# Reshaping a nanobody against a bacterial RNase III domain

The starting design is a 112-residue nanobody that rests against a helical surface of a bacterial RNase III domain-containing protein. All structures and outcomes here come from a structural model, so they are plausible predictions that no experiment has checked.

Target sequence: MTKIQTNELPIRSYAYIGDAVYEVFVREKTIFLVTKPDKLHNITSSVVKAEFHTELLEKIQDFLNEEEKEIVRRARNLSVTTARRTNQTLHRLSTAFEALIGYLYLNDKNRLKALFEFIEPLIDEKII

Starting nanobody: EVQLVESGGGLVQAGGSLRLSCVASGITFGDSANAWYRQPPGNERDWVATIYGESTSSADSVKGRFTVSRDNAKNTLYLQMNSLEPEDTATYYCWDSPTKIWGQGTLVTVSS

Folding the sequences together gives this model.
Amino acid sequence: MTKIQTNELPIRSYAYIGDAVYEVFVREKTIFLVTKPDKLHNITSSVVKAEFHTELLEKIQDFLNEEEKEIVRRARNLSVTTARRTNQTLHRLSTAFEALIGYLYLNDKNRLKALFEFIEPLIDEKII
Amino acid sequence: EVQLVESGGGLVQAGGSLRLSCVASGITFGDSANAWYRQPPGNERDWVATIYGESTSSADSVKGRFTVSRDNAKNTLYLQMNSLEPEDTATYYCWDSPTKIWGQGTLVTVSS
């Protein structure tokens, strides 16, 4: 059985795992909040939704190196569904953010840690 | 003991400039993230700007007017605030990512 190298995975595979990695990062912050269960869900949802992924991606552009920019470019070039044009753009940008995280999770965990440090203040603004 | 101490706040007229400083003791600023937040009177705390290494990002409301920088030789984080508006009136807080600590804040009041 041939094993695919982690730097050779499809973009959708990176987005698939990146979605989970980002959610864990968020939940590691929100589990310490003393609040009602439904409010905790709302806070977590506000920082994992696609609109917020897009905001984060915009804010990190100057932080990204060329390799990371390439991952983002590839994700933005994926085929779109038949959804509305604005939803298609949001979906692609959210996928690109998730793919960046998944790529770094599999290939450069130290760089992922740096990215999470860079975005943490924006996330904290929403949850603190 | 680890402390972040902000300074440079005060009363300034609209259109003016201020430079805030945040001096760290008990830790040394490195290439990790540091940030400025502000809390306007009677409102929630807002993110202002972040620096990691030499990379920076800022909130849309201050982009082009505020610049975050860091001088590791002086162990100091800066916020240069230009073209100040009354809406910039707030207590400004320094934050350090590795330690998760905050400063006590410095008050900036912008009069019309």

Residues are numbered sequentially along each chain, not by an antibody scheme. In the binder's CDR2, T50, Y52, S55 and S57 cover a patch around target F63 and F118. Framework W47 lies across target K59, P121, L122 and E125. In CDR1, A33 meets target E117, and in CDR3, W95 leans on target E120 and P121. Each variant is made from, and compared with, the working design, meaning the best one so far.

## S32F

Q: What happens when S32F puts an aromatic ring into CDR1?

A: Predicted affinity decreases sharply. The serine only grazes target E117, and with phenylalanine the model cannot place the nanobody reliably. The ring may lack room, though so faint a contact explains little.

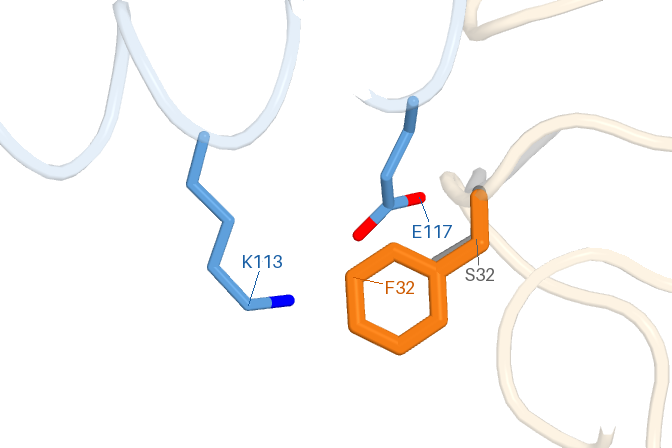
S32F laid onto the earlier pose, with the old side chain gray, the new one orange, and target K113 and E117 blue. Throughout, dashed lines are the polar contacts of just the one model drawn; the description keeps to bonds found in a majority of the models.

## A33K

Q: How does A33K, a long, positive side chain in CDR1, fare?

A: It comes out far behind in the prediction. Alanine sits against target E117, so lysine might seem a natural partner, yet no dependable binding pose emerges. The space is probably too shallow for it.

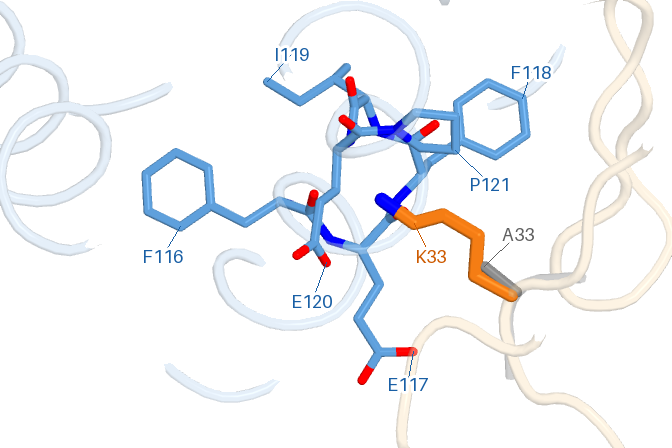
A33K overlaid on the earlier pose, near target E117, F118 and E120.

## T50R, S57D and W95I

Q: What follows from T50R and S57D in CDR2, with W95I in CDR3?

A: The calculation strongly disfavors the set and finds no convincing pose. Binder T50 and S57 both touch target F118, where burying charges could be costly. Replacing the tryptophan beside target E120 and P121 has an effect that cannot be separated out.

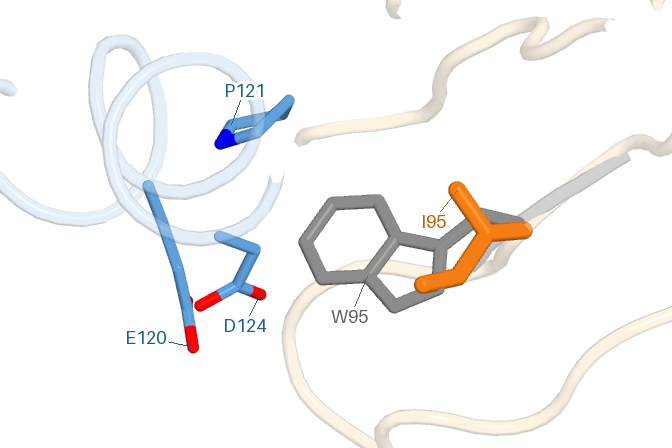
W95I superimposed on the earlier pose, beside target E120, P121 and D124.

## Y52R, S58G and A59S

Q: Suppose CDR2 takes Y52R, S58G and A59S together?

A: This is predicted to be very harmful, and the placement becomes uncertain. Binder Y52 spans target F63, A114, E117 and F118, the backbone of S58 hydrogen-bonds to target K59, and A59 hardly reaches that lysine. Trading a ring for a charge on a largely nonpolar patch is a plausible, unproven cause.

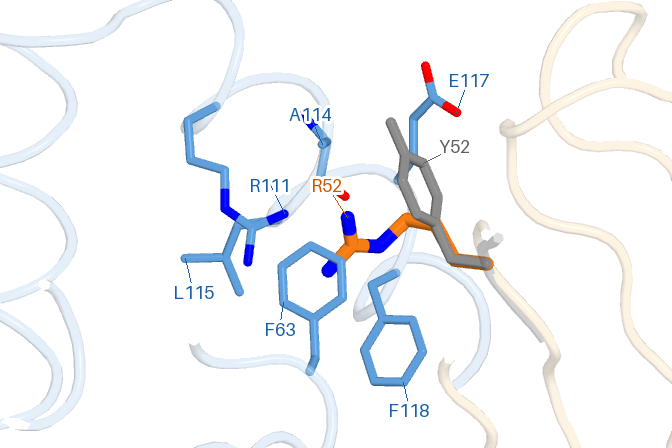
Y52R set onto the earlier pose, among target F63, A114, E117 and F118.

## S57L and W95N

Q: Where do S57L in CDR2 and W95N in CDR3 leave the design?

A: Far ahead in the prediction, and this becomes the working design. Binder S57 touches target F118 and hydrogen-bonds to the backbone of K59. Leucine gives up that bond but nestles against target K59, F118 and L122, plausibly burying more nonpolar surface.

Unlike the tryptophan, N95 makes no lasting contact, and binder A35 and Y37 let go of target P121. Meanwhile, binder A33 gains a backbone hydrogen bond to target E117, binder P98 reaches the same glutamate, and binder S55 meets target F118. The nanobody seems to settle toward that part of the helix, though neither substitution can take the credit alone.

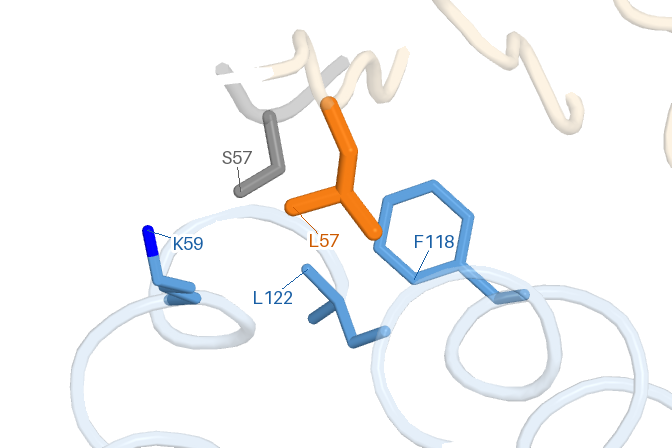
S57L with target K59, F118 and L122.

## A33G

Q: What does removing a methyl group from CDR1 with A33G do?

A: Predicted affinity decreases. Glycine loses both the packing and the backbone hydrogen bond that alanine makes with target E117, and binder P98 also parts from that residue. The methyl probably helps seat the loop, so alanine stays.

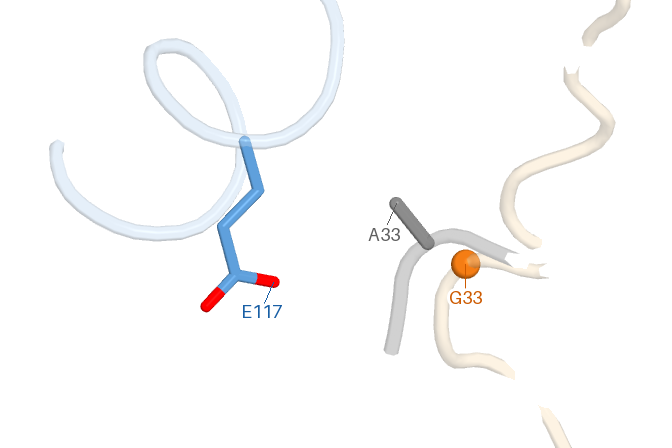
A33G next to target E117.

## A33V

Q: And if A33V makes the same side chain a little larger?

A: The calculation favors it, and valine joins the working design. The backbone hydrogen bond goes, but valine touches target A114 as well as E117. Binder T50 also picks up target F118, and binder S97 picks up target E117. A compact, branched group appears to fill the space better.

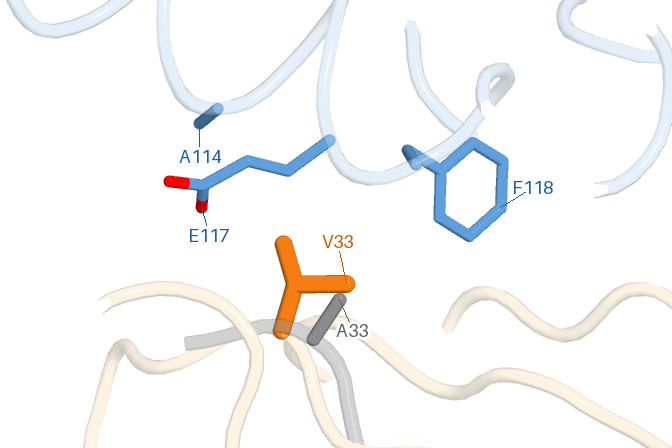
A33V facing target A114, E117 and F118.

## A59Y

Q: What comes of A59Y, at the end of CDR2?

A: Predicted affinity falls steeply. Alanine just brushes target E125, whereas tyrosine lies against it. The contacts do not explain the loss, but they show that touching more of the target is no guarantee of a gain.

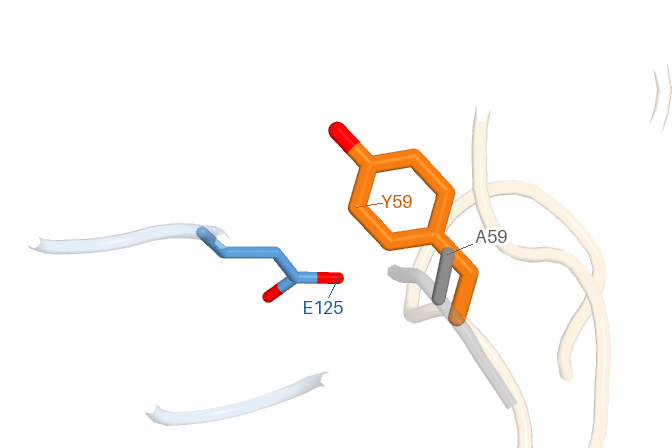
A59Y alongside target E125.

## S97A

Q: How does CDR3 respond when S97A removes a hydroxyl?

A: The substitution is predicted to be harmless, with no clear benefit. Serine and alanine both rest on target E117, suggesting that the hydroxyl adds little. The working design remains as it is.

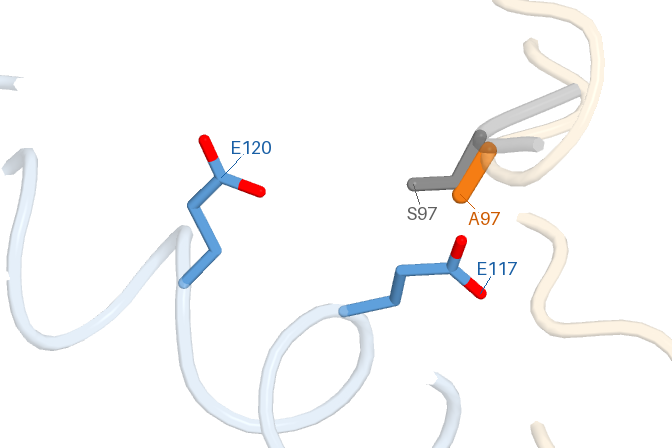
S97A near target E117 and E120.

## T50S, Y52L and L57Y

Q: What if T50S, Y52L and L57Y redistribute the bulk of CDR2?

A: The variant lands far behind in the prediction, without a trustworthy pose. The original side chains all converge on target F118, with binder Y52 also covering target F63 and A114. Their particular shapes probably matter, so a ring added in one place need not replace a ring removed from another.

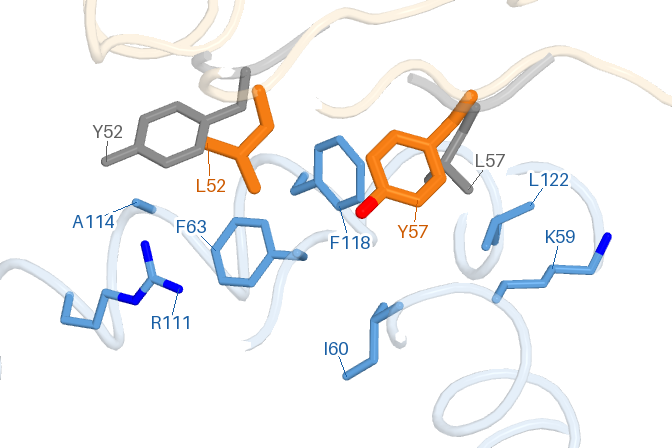
Y52L and L57Y laid onto the earlier pose, around target K59, F63, F118 and L122.

## S55L and L57G

Q: What is the result of moving a leucine within CDR2, through S55L and L57G?

A: It is heavily disfavored by the calculation, which settles on no reliable complex. Glycine has no side chain to offer target K59, F118 and L122, while leucine at binder position 55 may crowd target D62 and F63. Either could be responsible.

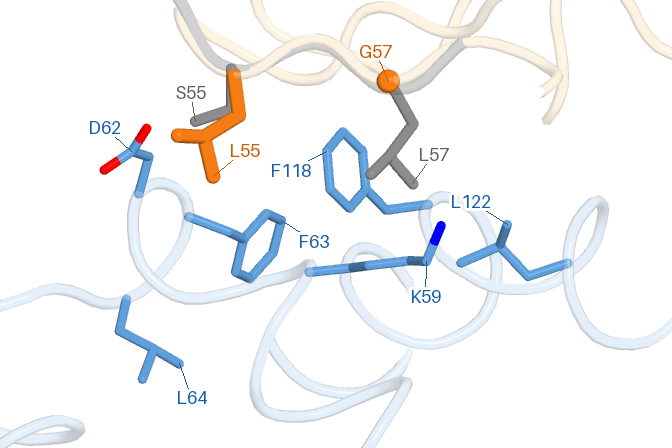
S55L and L57G overlaid on the earlier pose, with target K59, D62, F63, F118 and L122.

## S55Y

Q: How does S55Y, on its own in CDR2, compare?

A: Predicted affinity decreases greatly. Tyrosine touches target D62 and F63, but forfeits serine's hydrogen bond to the D62 backbone and its contact with F118. The ring is probably too large to tuck in as serine does.

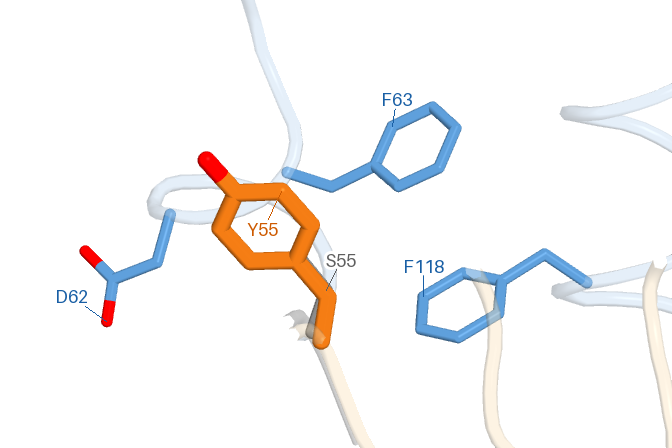
S55Y beside target D62, F63 and F118.

## N34L, S97A and P98N

Q: What about N34L in CDR1, combined with S97A and P98N in CDR3?

A: Together they are predicted to be very harmful, leaving the pose unresolved. Binder N34 has no regular contact with the target, while S97 and P98 lie against target E117. Since S97A alone is neutral, suspicion falls on the other two, which might alter loop shape.

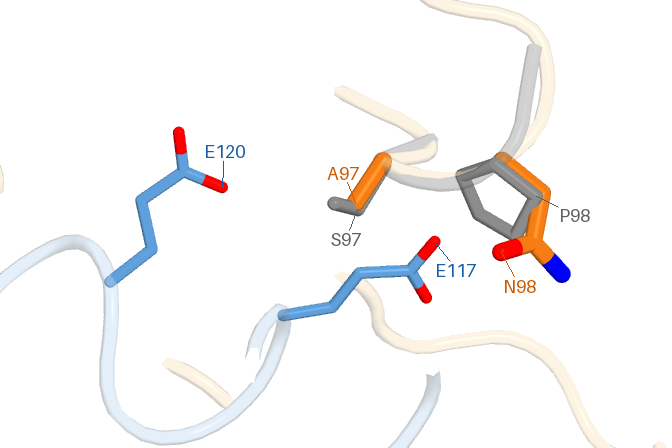
P98N and S97A superimposed on the earlier pose, by target E117 and E120.

## V33N, L57V and P98K

Q: How do V33N, L57V and P98K, one in each CDR, work out?

A: They come out far behind in the prediction. Binder N33 forms hydrogen bonds with target A114 and E117, and binder K98 makes a salt bridge to target E120. However, the pose shifts: binder position 57 leaves target K59, F118 and L122 for F63, and binder W47 slides from target P121, L122 and E125 to D62, F63 and F118. The new polar bonds apparently cannot repay the disturbed packing.

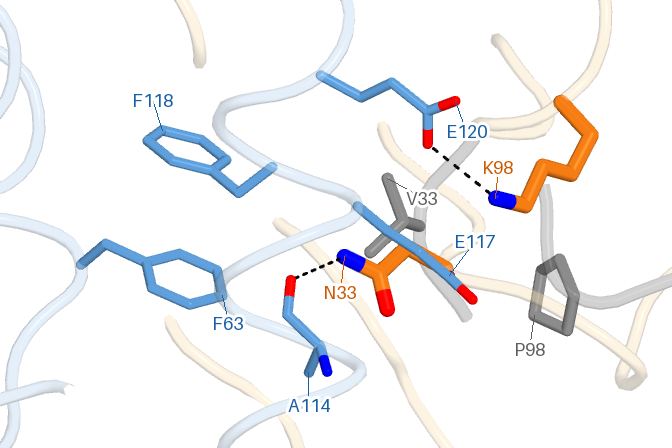
V33N and P98K with target A114, E117, F118 and E120.

## T50Y

Q: What is the effect of adding a ring to CDR2 with T50Y?

A: The calculation strongly disfavors it. Threonine fits against target F118, and with tyrosine the model finds no credible arrangement. Aromatic rings often pair well, but this position likely has no room for one.

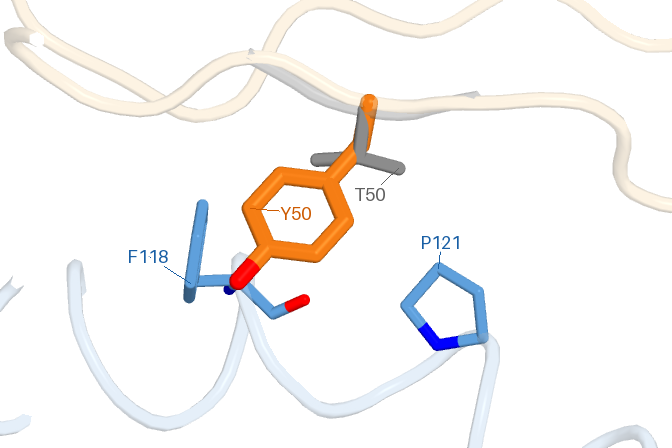
T50Y set onto the earlier pose, near target F118 and P121.

## S55A, S97A and T99A

Q: What happens when S55A in CDR2 accompanies S97A and T99A in CDR3?

A: Predicted affinity increases, and all three enter the working design. Binder A55 loses the hydrogen bond to the backbone of target D62 but sits against D62, F63 and F118. Binder A97 still meets target E117, and position 99 has no consistent contact before or after. A methyl suiting the aromatic patch is a reasonable explanation, although no variant isolates S55A.

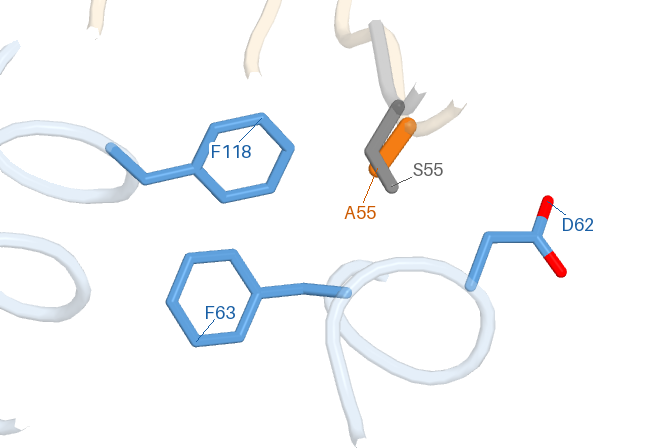
S55A against target D62, F63 and F118.

## G30S, L57I and P98E

Q: Where do G30S in CDR1, L57I in CDR2 and P98E in CDR3 lead?

A: The variant falls behind in the prediction. Binder position 30 stays off the interface, and isoleucine keeps leucine's partners. Binder E98 exchanges proline's contact with target E117 for a salt bridge to K113, while binder V33 loses a contact it has by now with target F118. The lost packing may outweigh the new charge pair.

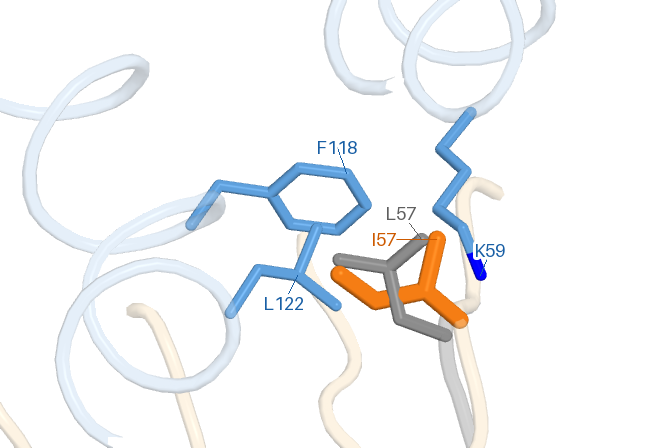
L57I among target K59, F118 and L122.

## V33I

Q: What does one more carbon in CDR1, from V33I, bring?

A: A large decrease in predicted affinity. Isoleucine retains target A114 and E117 but loses F118, and binder A97 and P98 both come away from target E117. A salt bridge gained between binder D60 and target K59 does not compensate. The extra bulk may wedge the surfaces apart.

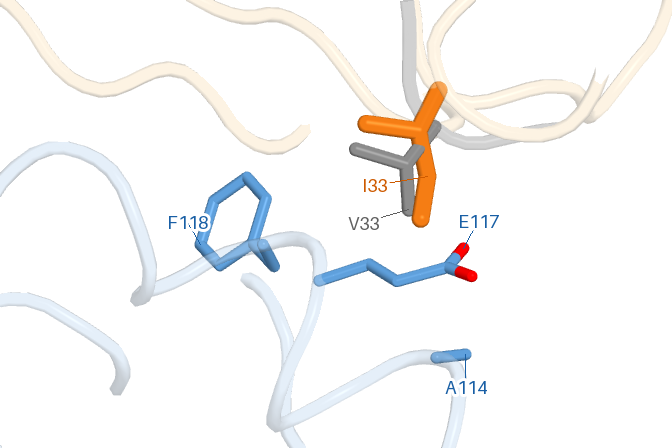
V33I facing target A114, E117 and F118.

## The final design

The best design overall carries A33V, S55A, S57L, W95N, S97A and T99A. It comes out far ahead of the start in the prediction, and its interface is modelled with confidence.

Final nanobody: EVQLVESGGGLVQAGGSLRLSCVASGITFGDSVNAWYRQPPGNERDWVATIYGEATLSADSVKGRFTVSRDNAKNTLYLQMNSLEPEDTATYYCNDAPAKIWGQGTLVTVSS

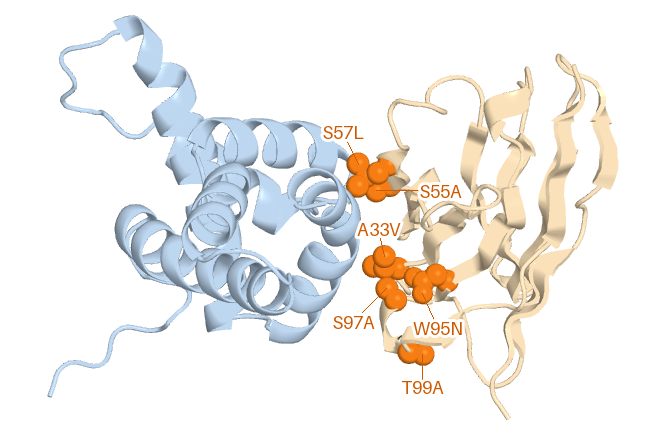
The whole final complex, with the target pale blue, the binder pale orange and the side chains that differ from the start as orange spheres.

## What this target wants from a binder

The predictions favor a close, mostly nonpolar fit around target F118, which binder V33, T50, Y52, A55 and L57 all touch. Binder W47 extends the interface over target P121, L122 and E125, while binder A97 and P98 rest on target E117.

Size is clearest at binder position 33, where valine is favored over alanine, glycine seems too small, and isoleucine and lysine seem too large. The calculations also prefer compact side chains at 50 and 55. Tyrosine at 52, leucine at 57 alongside asparagine at 95, and proline at 98 look worth keeping, although that evidence comes from combined substitutions. Position 97 accepts serine or alanine.

The predictions argue against aromatic rings at binder positions 32, 50, 55 and 59, against charges near target F118, and against giving up central packing to gain a hydrogen bond or salt bridge.